# Fitting a minibinder to a DUF1330 domain-containing protein

The target, a DUF1330 domain-containing protein: MSTETRHIDATEAQVQTLVTAAQHNDSPVVMVNLLAFNDGAGRDSYLRYAQAVQPHLDRVGASIVYVGDATHTVIGGEDAPWWDTILLVQYPSRAKFLEMVLDPGYRDIAEYRTAALQTSGLIATEQWIAN

The starting 90-residue minibinder: GLDFDEVLRNADDPAARQRFVDYLYELLAELGLSAEFNPNDPYVDALVAYYTLKSNGHAEAAERLWERFEEAHERAREAREAAERLGLSR

The site is mostly helical. The target's Val15, Val19, Ala95, Leu98 and Leu102 form a hydrophobic patch, bordered by its polar Gln23 and charged Glu12, Arg59, Lys96, Glu99 and Asp103. The binder lays helix 3 across the patch, while the preceding loop and helix 4 meet the rim.

All structures and outcomes here are computed, and none is measured. Each variant is compared with the parent, the best design so far.

## 1. N38R

With N38R included, the binder is predicted to fall far behind the parent. Asn38, in the binder's loop, hydrogen-bonds to the backbone of target Gln23. The arginine variant cannot be placed reliably, so the cause is uncertain, and the edit is dropped.

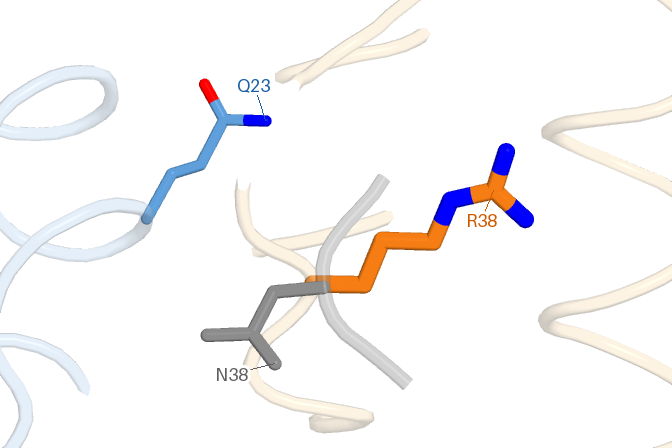
N38R beside target Gln23, with the old side chain gray, the new one orange and the target blue. Throughout, dashed lines are the polar contacts of just the one model drawn; only those that persist from model to model count as bonds in the text.

## 2. E74Q

Grafting E74Q onto the parent improves its predicted grip. Glu74, on binder helix 4, sits near the like charge of target Asp103. Glutamine only grazes that residue, so the gain probably comes from relieving repulsion. This variant becomes the parent.

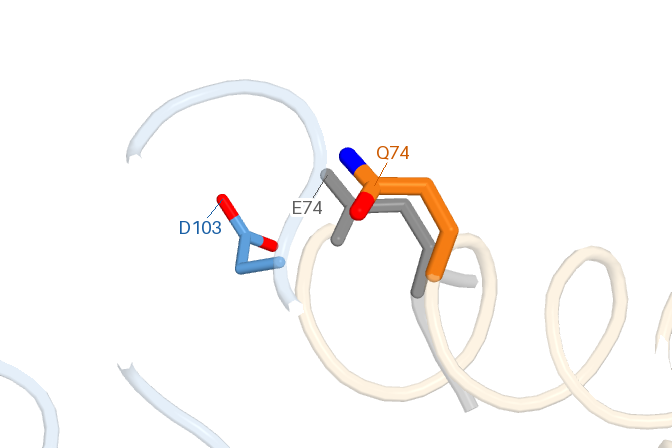
E74Q beside target Asp103.

## 3. N38R

N38R, now alongside Gln74, is expected to weaken binding sharply. Replacing the asparagine that bonds to the backbone of target Gln23 again leaves no trustworthy model of the complex, and the parent stands.

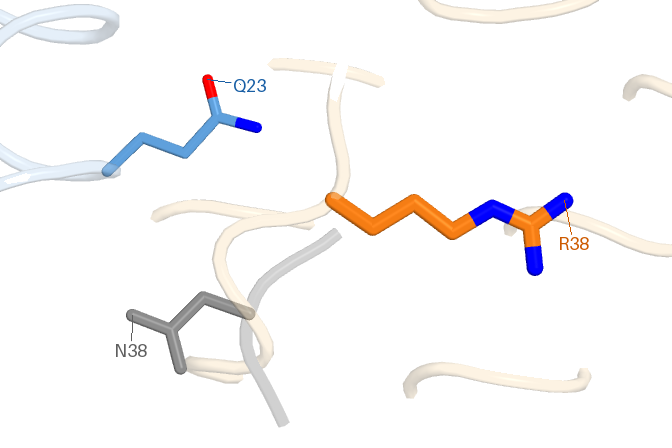
N38R near target Gln23, with the variant laid onto the parent's pose.

## 4. N38R, Y43L and Y51F

As long as N38R, Y43L and Y51F are included together, the binder is predicted to outbind the parent. Arg38 keeps the backbone hydrogen bond to target Gln23 and lies against Gln23 and His24. On helix 3, Leu43 retains the tyrosine's contact with target Glu99 but trades Leu98 and Leu102 for Ala95 and Lys96. Binder Phe51 takes over those two leucines, keeping the target's Val15 and Val19 and leaving its polar Glu12 and Gln16.

The whole binder shifts. Its Leu47 moves from target Val19 to Ala95, and its Val44 leaves target Ala22 and Ala95. Its Tyr50 reaches target Leu102, and its Glu63 forms a salt bridge with target Arg107. The new seating may be what accommodates the arginine, but no single edit can take the credit. All three carry forward.

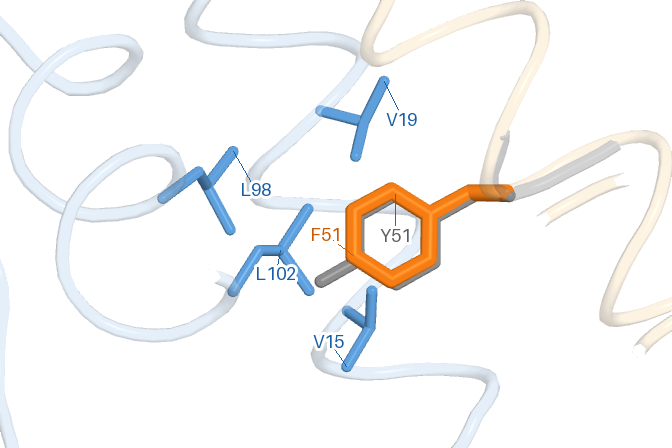
Y51F among target Val15, Val19, Leu98 and Leu102, with the old binder laid onto the new pose.

## 5. H73F

Grafting H73F onto the parent greatly loosens its predicted grip. His73, on binder helix 4, makes a hydrogen bond to target Glu99 that phenylalanine cannot. That may matter in this parent, though the variant gives no dependable structure to inspect. Histidine stays.

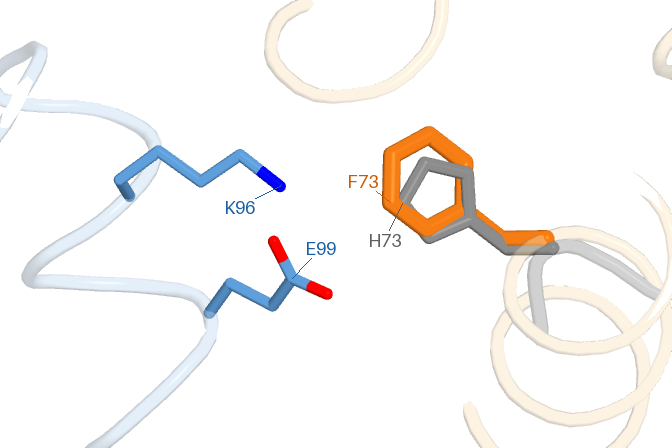
H73F near target Lys96 and Glu99, with the variant laid onto the parent's pose.

## 6. S55G

S55G is expected to weaken binding and is not kept. Binder Ser55 only brushes target Glu12, and glycine makes no lasting contact, so the interface explains little. Glycine's flexibility may destabilize helix 3.

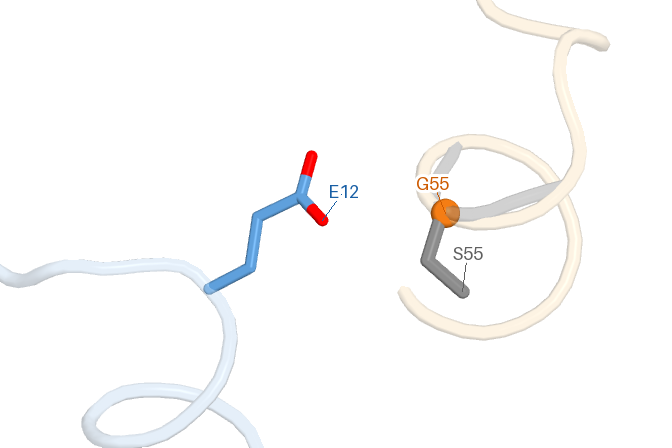
S55G beside target Glu12.

## 7. V48A

With V48A included, the binder is predicted to underperform the parent by a wide margin. Val48, on binder helix 3, rests against target Val19 and Gln23, while alanine reaches only Gln23. The pose shifts, and despite some new packing, binder Arg38 loses its hold on target Gln23. Valine's bulk seems to help seat the helix, and it stays.

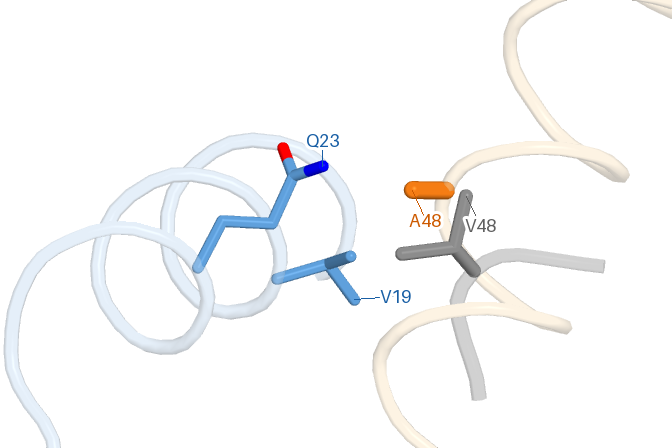
V48A beside target Val19 and Gln23.

## 8. E70Y

Grafting E70Y onto the parent greatly improves its predicted grip. Glu70, on binder helix 4, puts a negative charge next to target Asp103. Tyrosine instead hydrogen-bonds to the target's Arg59 and Asp103 and packs against its Glu99, Asp103 and Pro104. The neutral ring and its hydroxyl probably turn a repulsive spot into an anchor. This is the new parent.

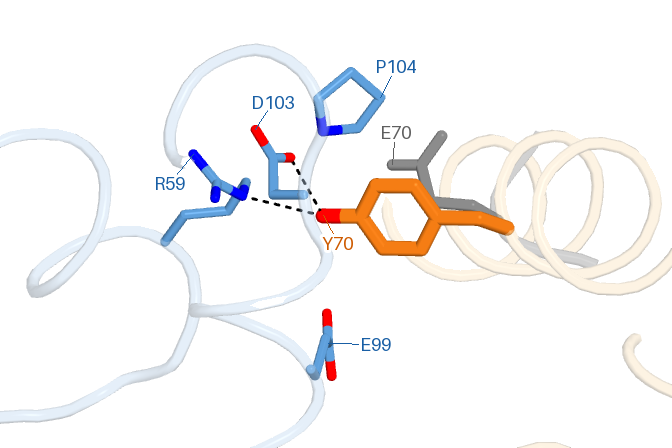
E70Y among target Arg59, Glu99, Asp103 and Pro104.

## 9. S55P

S55P is expected to leave binding about as it is. Proline presses against target Glu12, which serine merely skims, and binder Phe51 gains a backbone hydrogen bond to target Gln16. Proline's usual cost in a helix may offset these gains. The parent stands.

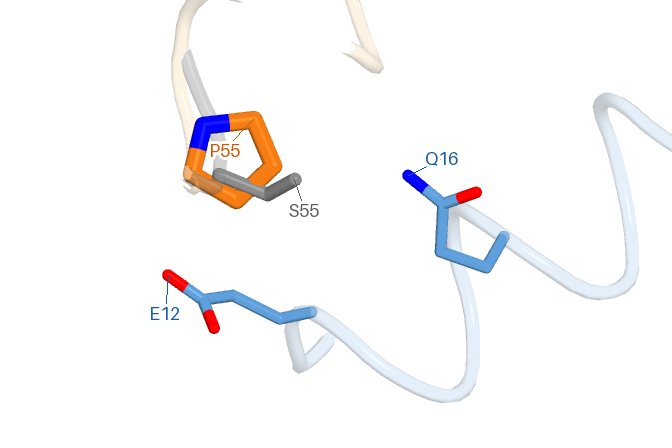
S55P beside target Glu12 and Gln16.

## 10. L43F, W66F and Y70Q

With L43F, W66F and Y70Q included, the binder is predicted to trail the parent badly. In a shifted pose, Phe43 keeps target Glu99 but trades Ala95 and Lys96 for Leu102. Trp66, on binder helix 4, covers target Glu99 and Leu102 and hydrogen-bonds to the latter's backbone, whereas phenylalanine hardly reaches Leu102. Binder Gln70 bonds to that backbone but loses the tyrosine's network. Any of these could contribute, and none is kept.

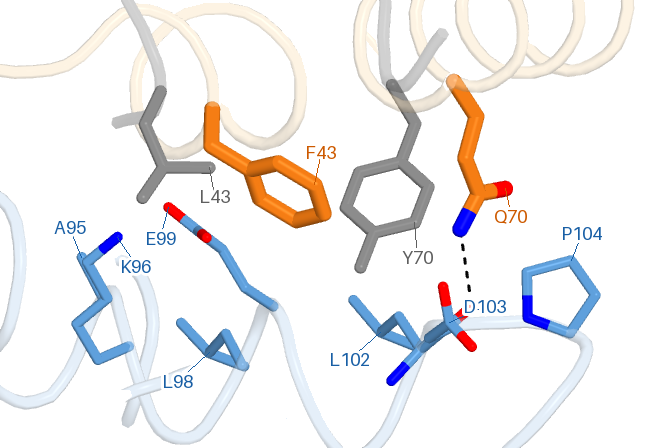
Y70Q and L43F with target Ala95, Lys96, Leu98, Glu99, Leu102, Asp103 and Pro104.

## 11. L43R

L43R is expected to weaken binding severely and is dropped. Binder Leu43 nestles against target Ala95, Lys96 and Glu99. A long cation may fit poorly beside that lysine, but no reliable pose emerges to confirm this.

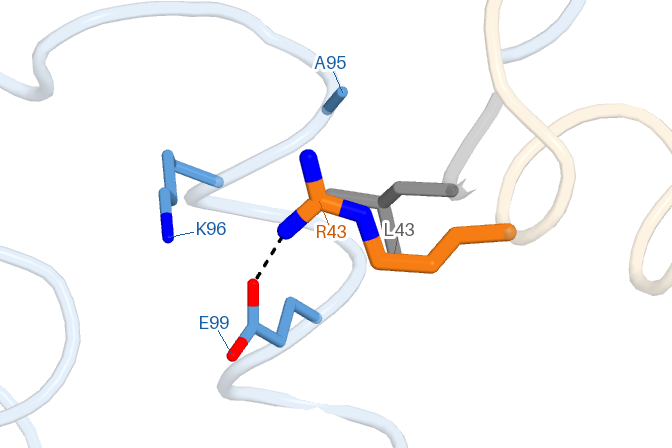
L43R beside target Ala95, Lys96 and Glu99.

## 12. R38N, F51Y and H73F

Grafting R38N, F51Y and H73F onto the parent leaves its predicted grip essentially unchanged, and the parent stands. Binder Tyr51 covers the same patch as phenylalanine, while Asn38 only grazes target Gln23. Binder Phe73 skims target Lys96 and Glu99, and binder Tyr70 switches a hydrogen bond from target Arg59 to Glu99. That may compensate for the histidine's lost bond, an option missing in variant 5, though the combined edits leave this uncertain.

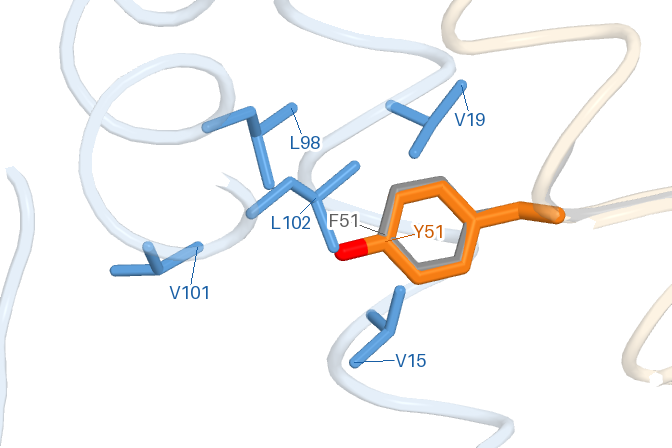
F51Y among target Val15, Val19, Leu98, Val101 and Leu102.

## 13. V48Q, F51V and H73K

As long as V48Q, F51V and H73K are included, the binder is predicted to fall far short of the parent. Gln48 keeps target Val19 and hydrogen-bonds to Gln16 and Gln23. However, binder Val51 gives up the hydrophobic patch for target Gln16, and binder Lys73 swaps the bond to target Glu99 for a place near the positive Lys96. Lost packing and repulsion plausibly outweigh the new bonds. All three are dropped.

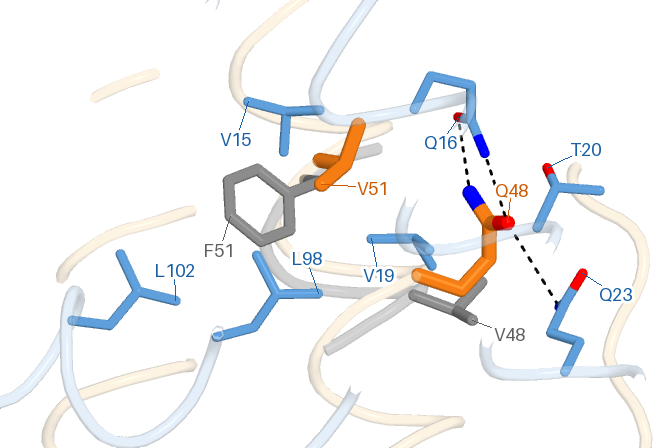
F51V and V48Q with target Val15, Gln16, Val19, Thr20, Gln23, Leu98 and Leu102.

## 14. L43S

Grafting L43S onto the parent greatly loosens its predicted grip. Serine loses leucine's contacts with target Ala95, Lys96 and Glu99, and binder Trp66 loses its bond to the backbone of target Leu102. Leucine stays, probably suiting this spot because it covers the alanine and the aliphatic stems of the charged residues.

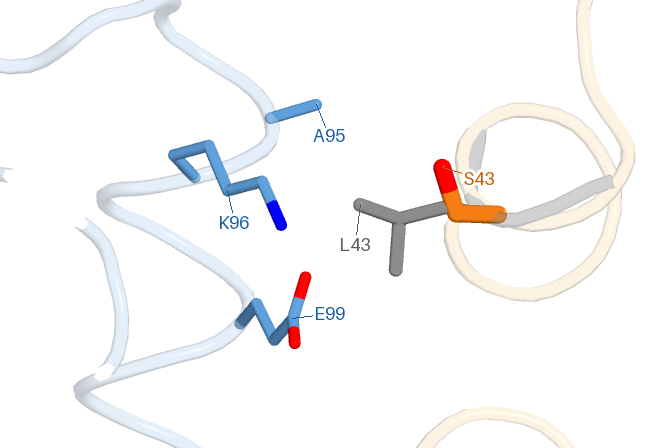
L43S beside target Ala95, Lys96 and Glu99.

## 15. H73Y

H73Y is expected to make little difference to binding. Tyrosine hydrogen-bonds to target Lys96 and leans on Glu99, whose bond to the histidine is replaced by one to binder Tyr70. Binder Arg77 also comes near target Lys96, perhaps cancelling any gain. Histidine stays.

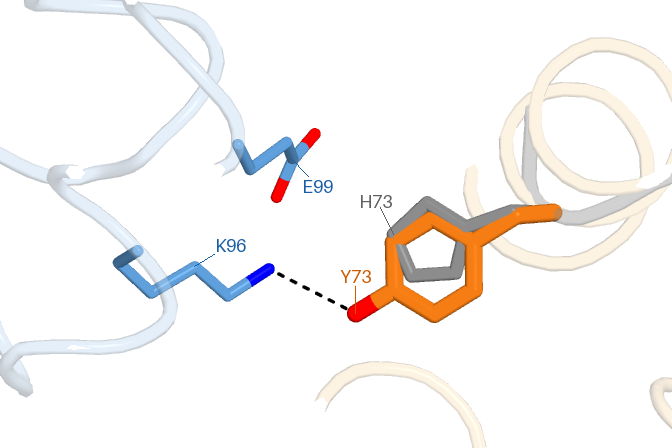
H73Y beside target Lys96 and Glu99.

## 16. F51Y

With F51Y alone, the binder is predicted to track the parent closely. Both rings cover target Val15, Val19, Leu98 and Leu102, so the hydroxyl appears unimportant in this pose. Phenylalanine stays.

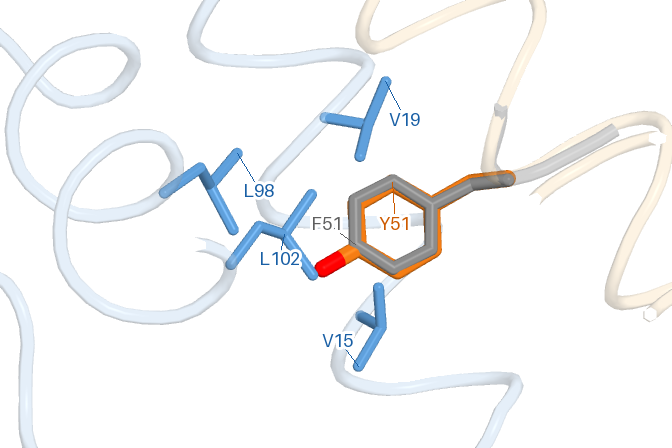
F51Y among target Val15, Val19, Leu98 and Leu102.

## 17. L2I, D45N and Y70E

Grafting L2I, D45N and Y70E onto the parent sharply loosens its predicted grip. Binder positions 2, in a loop, and 45, on helix 3, make no persistent target contact before or after. Glu70 replaces the tyrosine's network with a negative charge near target Glu99 and Asp103. It is the likeliest cause, although not isolated here. None of the edits is kept.

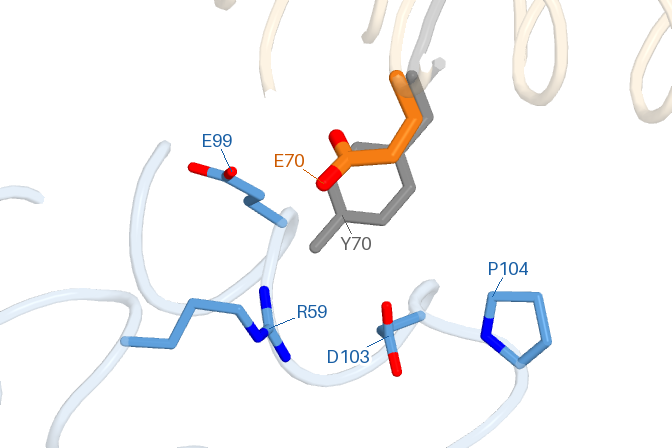
Y70E among target Arg59, Glu99, Asp103 and Pro104.

## What this target wants

The best design is variant 8, carrying N38R, Y43L, Y51F, E70Y and E74Q, and it is predicted to bind far better than the start.

Its sequence: GLDFDEVLRNADDPAARQRFVDYLYELLAELGLSAEFRPNDPLVDALVAYFTLKSNGHAEAAERLWERFYEAHQRAREAREAAERLGLSR

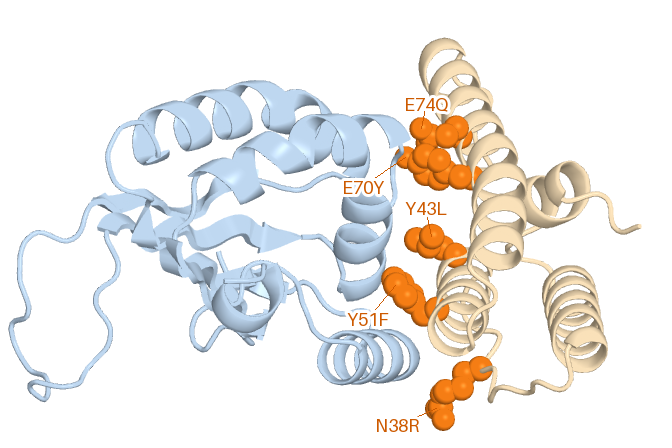
The final complex, with the target pale blue, the binder pale orange and side chains that differ from the start as orange spheres.

On binder helix 3, the predictions favor leucine at 43, valine at 48 and either phenylalanine or tyrosine at 51, with Leu47 and Tyr50 completing the cover of the hydrophobic patch. On helix 4, they favor tyrosine at 70 and neutral glutamine at 74. Binder Trp66 against target Leu102 and binder Glu63 opposite target Arg107 add contacts, though neither is tested alone. Binder positions 38 and 73 depend on context, since the same edit can be costly in one background and tolerated in another.

The predictions argue against acidic side chains facing target Asp103, serine or arginine at binder position 43, glycine at 55, and smaller side chains at 48 and probably 51.